Q: The target is a Roadblock/LAMTOR2 domain-containing protein from Candidatus Manganitrophaceae bacterium.

Target sequence: MTFQEHMDDVVKRVDGLAGAAIADSDGIIVEEYTNDTAVDLSMLVAEYGTLWSVAKQAGLACELGTASEFTIFTDKSILVLRMIKTGYFIVFVIHSEKSFGKARFYARIVAEDLVESLGL

Starting minibinder: SKVSKGEYTLEIISIKAENEEEALEKVVKLVKEWLDAQVPGEDNVLDINVYIPGEEEPLEIGVMKFDDGEVKVFGNRDAKELKKEVKERLGL

Folding the sequences together gives this model.
Amino acid sequence: MTFQEHMDDVVKRVDGLAGAAIADSDGIIVEEYTNDTAVDLSMLVAEYGTLWSVAKQAGLACELGTASEFTIFTDKSILVLRMIKTGYFIVFVIHSEKSFGKARFYARIVAEDLVESLGL
Amino acid sequence: SKVSKGEYTLEIISIKAENEEEALEKVVKLVKEWLDAQVPGEDNVLDINVYIPGEEEPLEIGVMKFDDGEVKVFGNRDAKELKKEVKERLGL
Repeated sequence: MTFQEHMDDVVKRVDGLAGAAIADSDGIIVEEYTNDTAVDLSMLVAEYGTLWSVAKQAGLACELGTASEFTIFTDKSILVLRMIKTGYFIVFVIHSEKSFGKARFYARIVAEDLVESLGL
Repeated sequence: SKVSKGEYTLEIISIKAENEEEALEKVVKLVKEWLDAQVPGEDNVLDINVYIPGEEEPLEIGVMKFDDGEVKVFGNRDAKELKKEVKERLGL
């Protein structure tokens, strides 16, 4: 399944899904899906993608290993970021707190399927 | 106001297993018991991390039961065979 096909299914199950992207560690988008045009996915992956290097440095200093996932609750949205083993990450942007569990679960499914099918 | 069907629970469990065969038996039992305990009309997630001696990363299995009764299973890259066998044993 393509990223777009996955997201068409995800949108049916995850209320409030505003957008999703797969980006590399430099914040360059590989795949994207926009449901709410007010969400700037390019800016989002560039800004929030910097958390990976911050968490890596903290994990080294504290001897806690590598971060694999972030969940960020803001006043307006929930961001779910998950590291993909090929140095890529997926992000979901959700406007509903009640959809967090489903969004997190689907981010894992989509990430693992696309790594296999796209060679990421 | 509308009664929410999007109510969510998340349960995360870490277990140890001596090998993949023991991991399968433990995970099948956990998933079956968890699925049987879920309340209809709720979205619920179970995450299982399985630690096997000599492996650097755990096998990850996730299960989601949707409010309409559909069940989806996740397995990370190392857990592909485990995921397949769990689905087969439970008819998922």

A: All structures and outcomes here are computed by prediction, not measured in an assay.

Q: The first mutant combines G6S and E70K. Binder G6, in a loop, grazes target K98, while E70 on strand 4 lies against target R13 in a salt bridge. What happens?

A: The pair is predicted to impair binding and is dropped. No reliable pose emerges. Lysine may repel R13, but its effect cannot be separated from that of G6S.

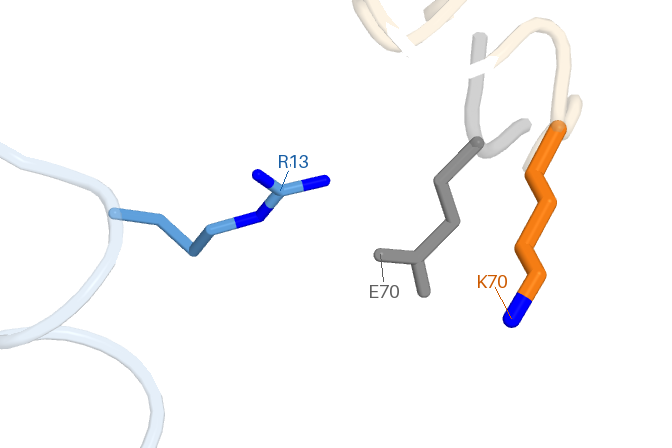
E70K near target R13, with the old side chain gray, the new one orange and target residues blue. Here and below, any dashes link polar atoms that lie close in one sampled model; the discussion ignores those that don't recur across predictions.

Q: What about L10E with F74W? L10 on strand 1 brushes target R104, and F74 on strand 4 rests against target F105, R108, I109 and E112.

A: Predicted affinity increases, and this becomes the parent sequence. E10 forms a salt bridge with R104, while W74 keeps the packing and adds a hydrogen bond to the R108 backbone. Either could contribute.

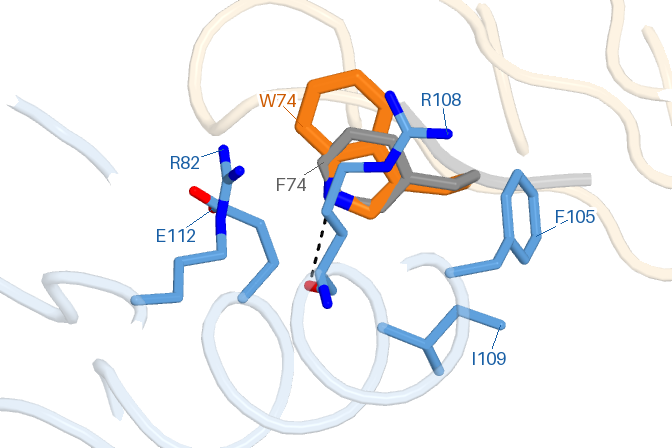
F74W among target R82, F105, R108, I109 and E112.

Q: Suppose W74F reverses the change that made that hydrogen bond?

A: Predicted binding is about the same, so W74 stays. Phenylalanine covers the same residues without the bond. Either ring seems adequate, which points to L10E as the main source of the earlier gain.

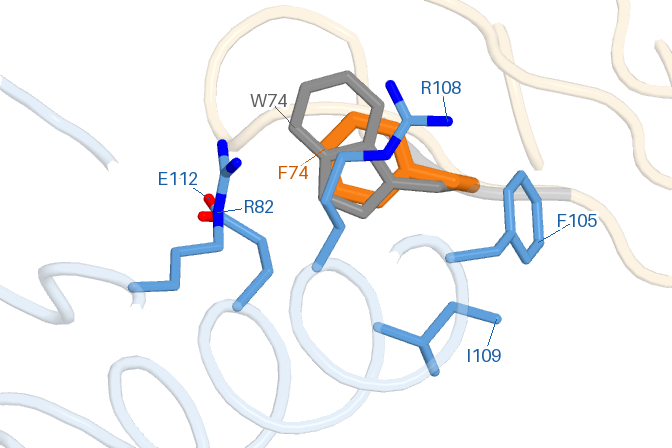
W74F among target R82, F105, R108, I109 and E112.

Q: Next come Y8F and M64Q. Y8 on strand 1 contacts target F100 and G101 and hydrogen-bonds to R104. M64 on strand 3 lies against target K102 and F105.

A: The calculation strongly disfavors this mutant, and the parent sequence stands. The model cannot place it with confidence. Losing the tyrosine hydroxyl or putting a polar amide against F105 could each be costly.

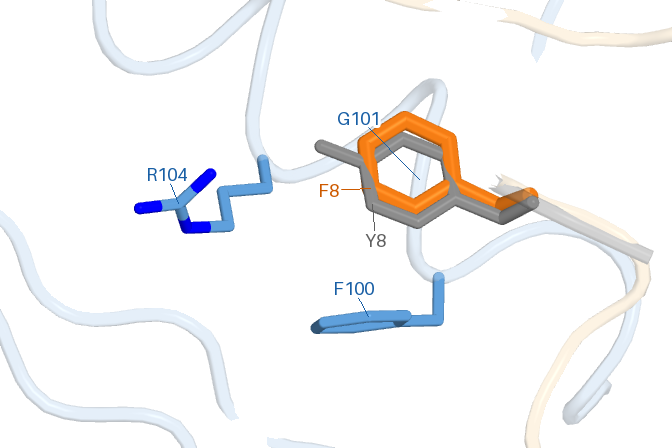
Y8F, laid onto the earlier design's pose, near target F100, G101 and R104.

Q: V45 on strand 2 touches target F105. What does V45G do?

A: It leaves predicted affinity essentially unchanged and is not kept. Glycine makes no lasting target contact, so the valine's packing apparently adds little.

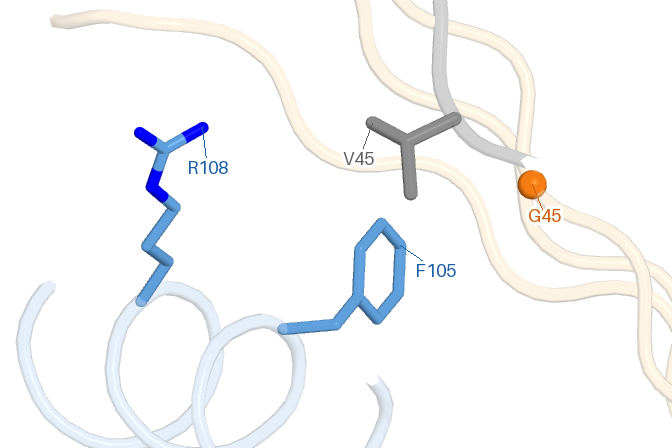
V45G near target F105 and R108.

Q: And V45E, at that same spot against target F105?

A: This mutant is predicted to bind more tightly and becomes the parent sequence. E45 still lies against F105 and now forms salt bridges with target R104 and R108. Glutamate probably suits the site because its carbon chain meets the ring while its charge reaches the arginines.

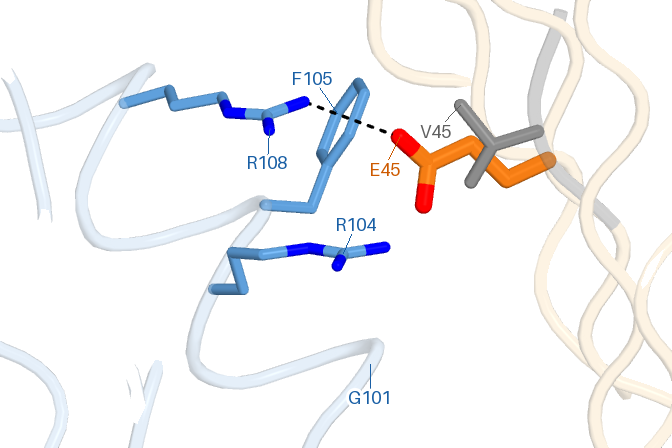
V45E beside target G101, R104, F105 and R108.

Q: Binder R89 on helix 2 has no consistent target contact. How does R89L fare?

A: Predicted affinity decreases, so it is set aside. Leucine makes no steady contact either. Binder D47 loses its salt bridge to target R108, but the contacts do not show why.

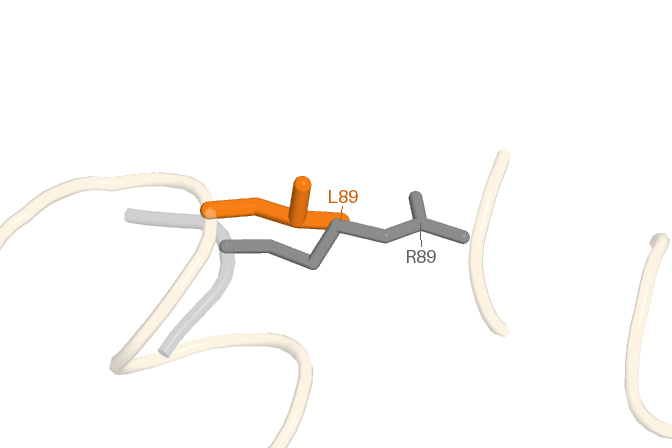
R89L, with no target residue close enough to draw.

Q: What if R89L comes with A37K? A37 on helix 1 also lacks a steady target contact.

A: The calculation favors the pair, and both enter the parent sequence. Neither new residue engages the target, and binder K72 now sits near the like-charged target R13. Since R89L alone was disfavored, A37K appears to make the difference in this background, for reasons the contacts leave unexplained.

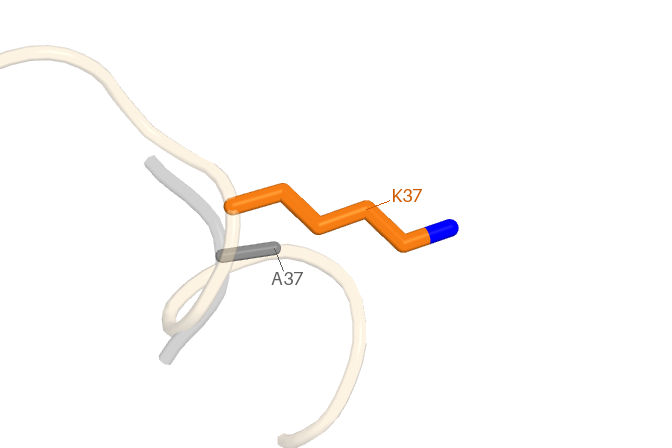
A37K, with no target residue close enough to draw.

Q: Now take K5T with E45G. Loop residue K5 has no stable contact, while E45 touches target F105 and pairs with R108.

A: This mutant is predicted to bind more weakly and is discarded. T5 only skims target K98, and G45 gives up the glutamate's contacts. Glycine could replace valine here, so losing the charge is a plausible cause, though K5T may contribute.

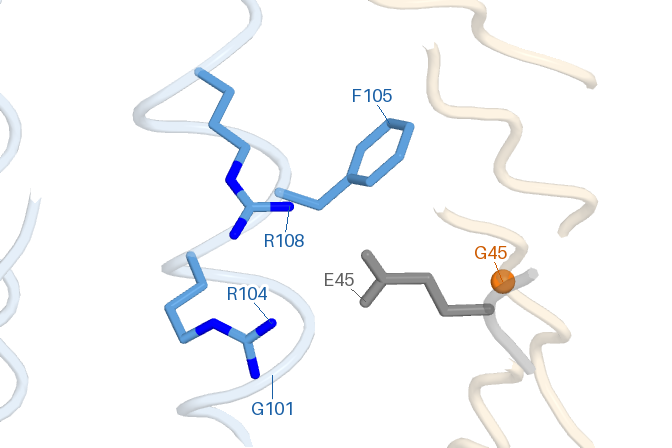
E45G beside target G101, R104, F105 and R108.

Q: How about E70D and K83R? E70 pairs with target R13 but lies near the like-charged target D9. K83 on helix 2 rests against target E112 in a salt bridge.

A: Together they are predicted to improve binding, and both are carried forward. D70 keeps its hold on R13, and the shorter side chain no longer approaches D9. R83 pairs with target D113, while binder R77 gains a salt bridge to E112. Better charge matching may explain the gain, but neither change is isolated.

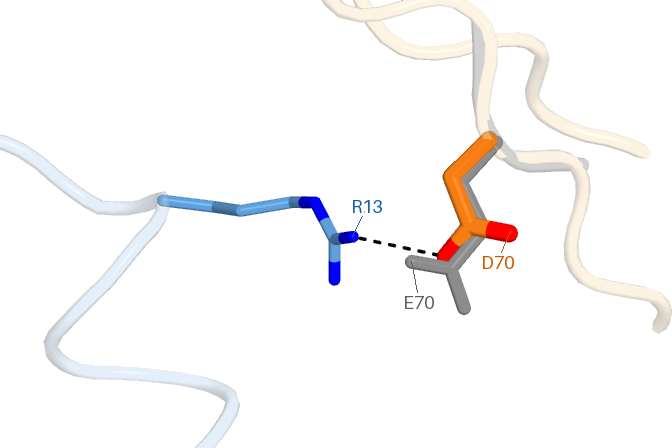
E70D beside target R13.

Q: Binder D68, in a loop, also forms a salt bridge with target R13. What follows from D68F?

A: Predicted affinity decreases sharply, and D68 stays. The ring lies against target R13 and K102, but the salt bridge is gone, and binder F66 and D70 no longer pack against R13. Added nonpolar contact seems a poor substitute for the charge.

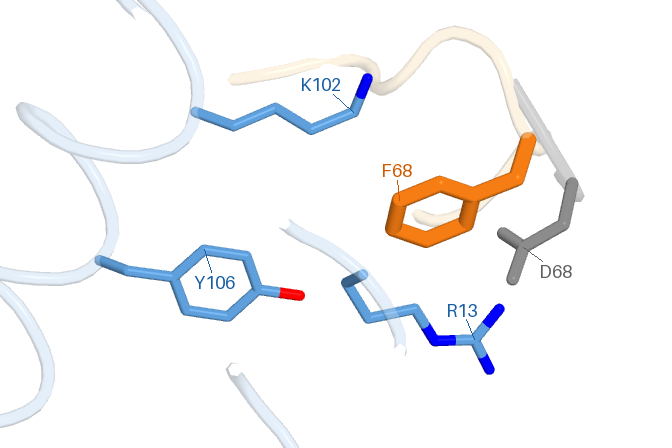
D68F near target R13, K102 and Y106.

Q: Consider E10L with D68N, where the old residues pair with target R104 and R13, respectively.

A: The mutant is predicted to bind far more weakly and is not kept. L10 and N68 make only glancing contact with those arginines, and binder E45 loses its bridge to target R108. Asparagine nearly matches aspartate in shape, so the result fits a need for negative charge, though each change's share is unknown.

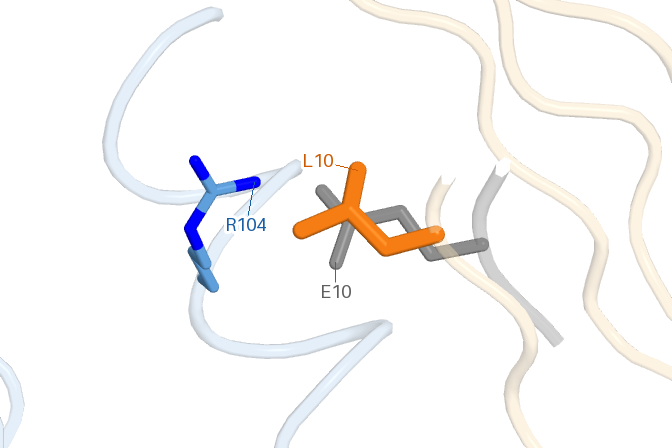
E10L beside target R104.

Q: What about D43W and F66W? D43 on strand 2 lies against target K102 in a salt bridge. F66 on strand 3 contacts target R13, K102 and Y106.

A: These changes are predicted to impair binding greatly, so the parent sequence remains. W43 touches target G101 and K102 but cannot pair with the charge. W66 keeps the same neighbors, while binder M64 loses its packing against K102. The missing salt bridge, crowding by the larger rings, or both may be responsible.

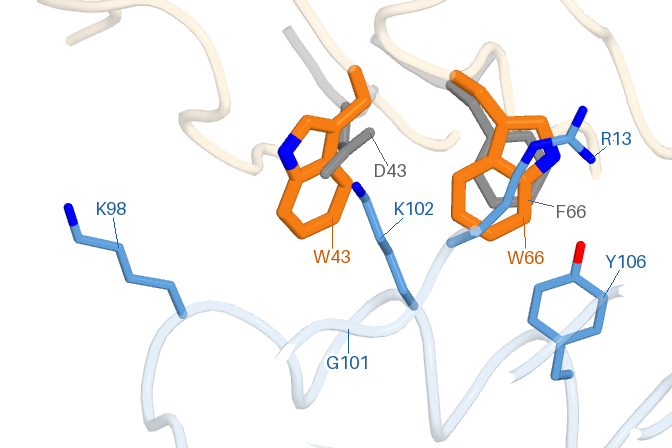
F66W and D43W near target R13, K98, G101, K102 and Y106.

Q: And G62A with F66L? G62 on strand 3 just reaches target F105, and F66 sits against target R13, K102 and Y106.

A: The pair is heavily disfavored by the calculation and is dropped. The pose shifts, with A62 grazing target F105 and R108 and L66 losing K102. Binder Y8 and E45 also lose their bonds to target R104. The added methyl may lack room, or leucine may fill the ring's place poorly.

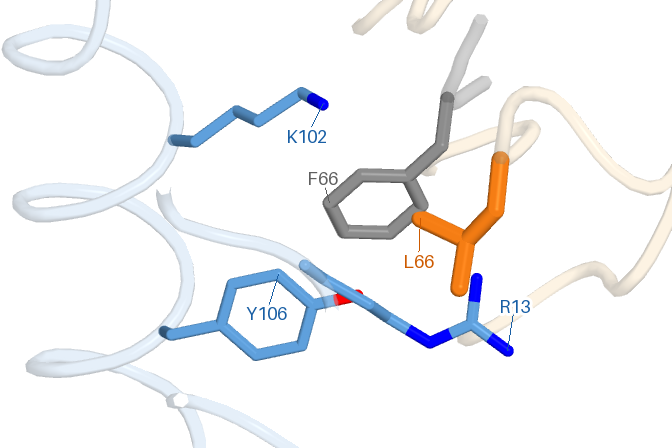
F66L near target R13, K102 and Y106.

Q: Binder D70 rests against target R13 in a salt bridge. What does D70S do?

A: Predicted affinity decreases, and aspartate is retained. Serine hydrogen-bonds to R13, and binder R77 loses its contacts with target E112 and V115. A neutral hydrogen bond apparently cannot replace the charge pair, consistent with the earlier lysine mutant.

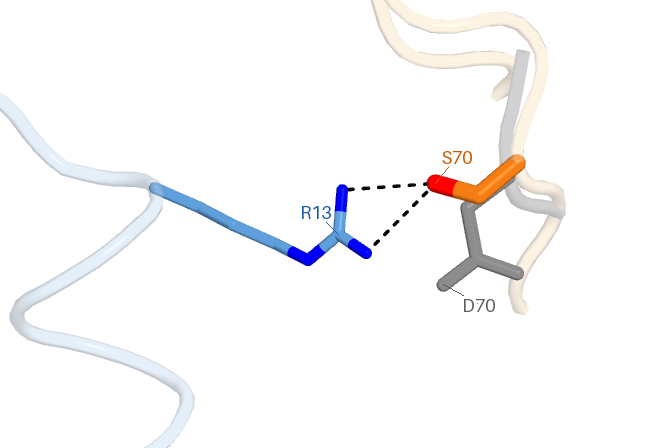
D70S beside target R13.

Q: How do D67N and V73I fare? Loop residue D67 lightly touches target K102, and V73 on strand 4 grazes target F105 and I109.

A: They are predicted to impair binding, and neither is adopted. N67 has no steady contact, I73 remains at the margin, and binder D47 loses its bridge to target R108. Removing a negative charge near K102 might matter, but such faint contacts settle little.

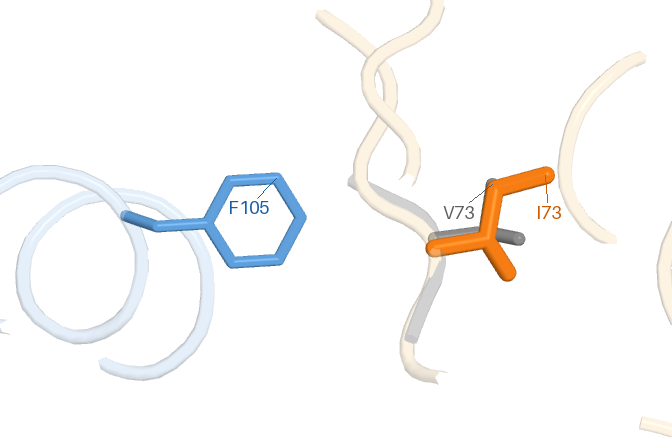
V73I near target F105.

Q: Which design is best overall?

A: It is the parent sequence carrying L10E, A37K, V45E, E70D, F74W, K83R and R89L. It is predicted to bind far more tightly than the start, with a confidently modelled interface.

Final sequence: SKVSKGEYTEEIISIKAENEEEALEKVVKLVKEWLDKQVPGEDNELDINVYIPGEEEPLEIGVMKFDDGDVKVWGNRDAKELRKEVKELLGL

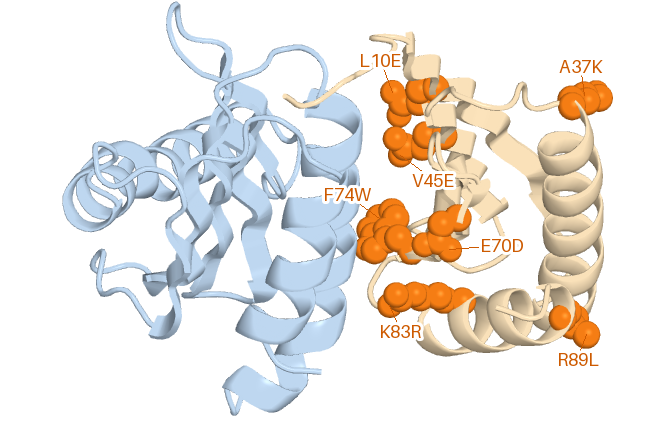
The final complex, with the target pale blue, the binder pale orange and side chains that differ from the start as orange spheres.

Q: What does this target want from a binder?

A: The predictions favor acidic side chains around a nonpolar core, set against the target's helices. Binder E10, E45 and D47 meet target R104 and R108, D43 meets target K102, and D68 and D70 meet target R13. The clearest single-change evidence supports acids at 45, 68 and 70.

In the modelled core, binder Y8, M64, F66 and W74 cover target F100, G101, F105, Y106 and I109. Phenylalanine serves about as well at 74. Keeping Y8, G62, M64 and F66 looks prudent, though they were changed only in paired mutants. At the acidic edge, basic binder residues R77, K80 and R83 pair with target E112, E116 and D113, respectively.

The predictions argue against neutralizing or reversing the acids facing target R13, K102 and R104, or trading them for bulky rings. Changes away from the interface also call for caution, since they can shift predicted affinity without an evident structural reason.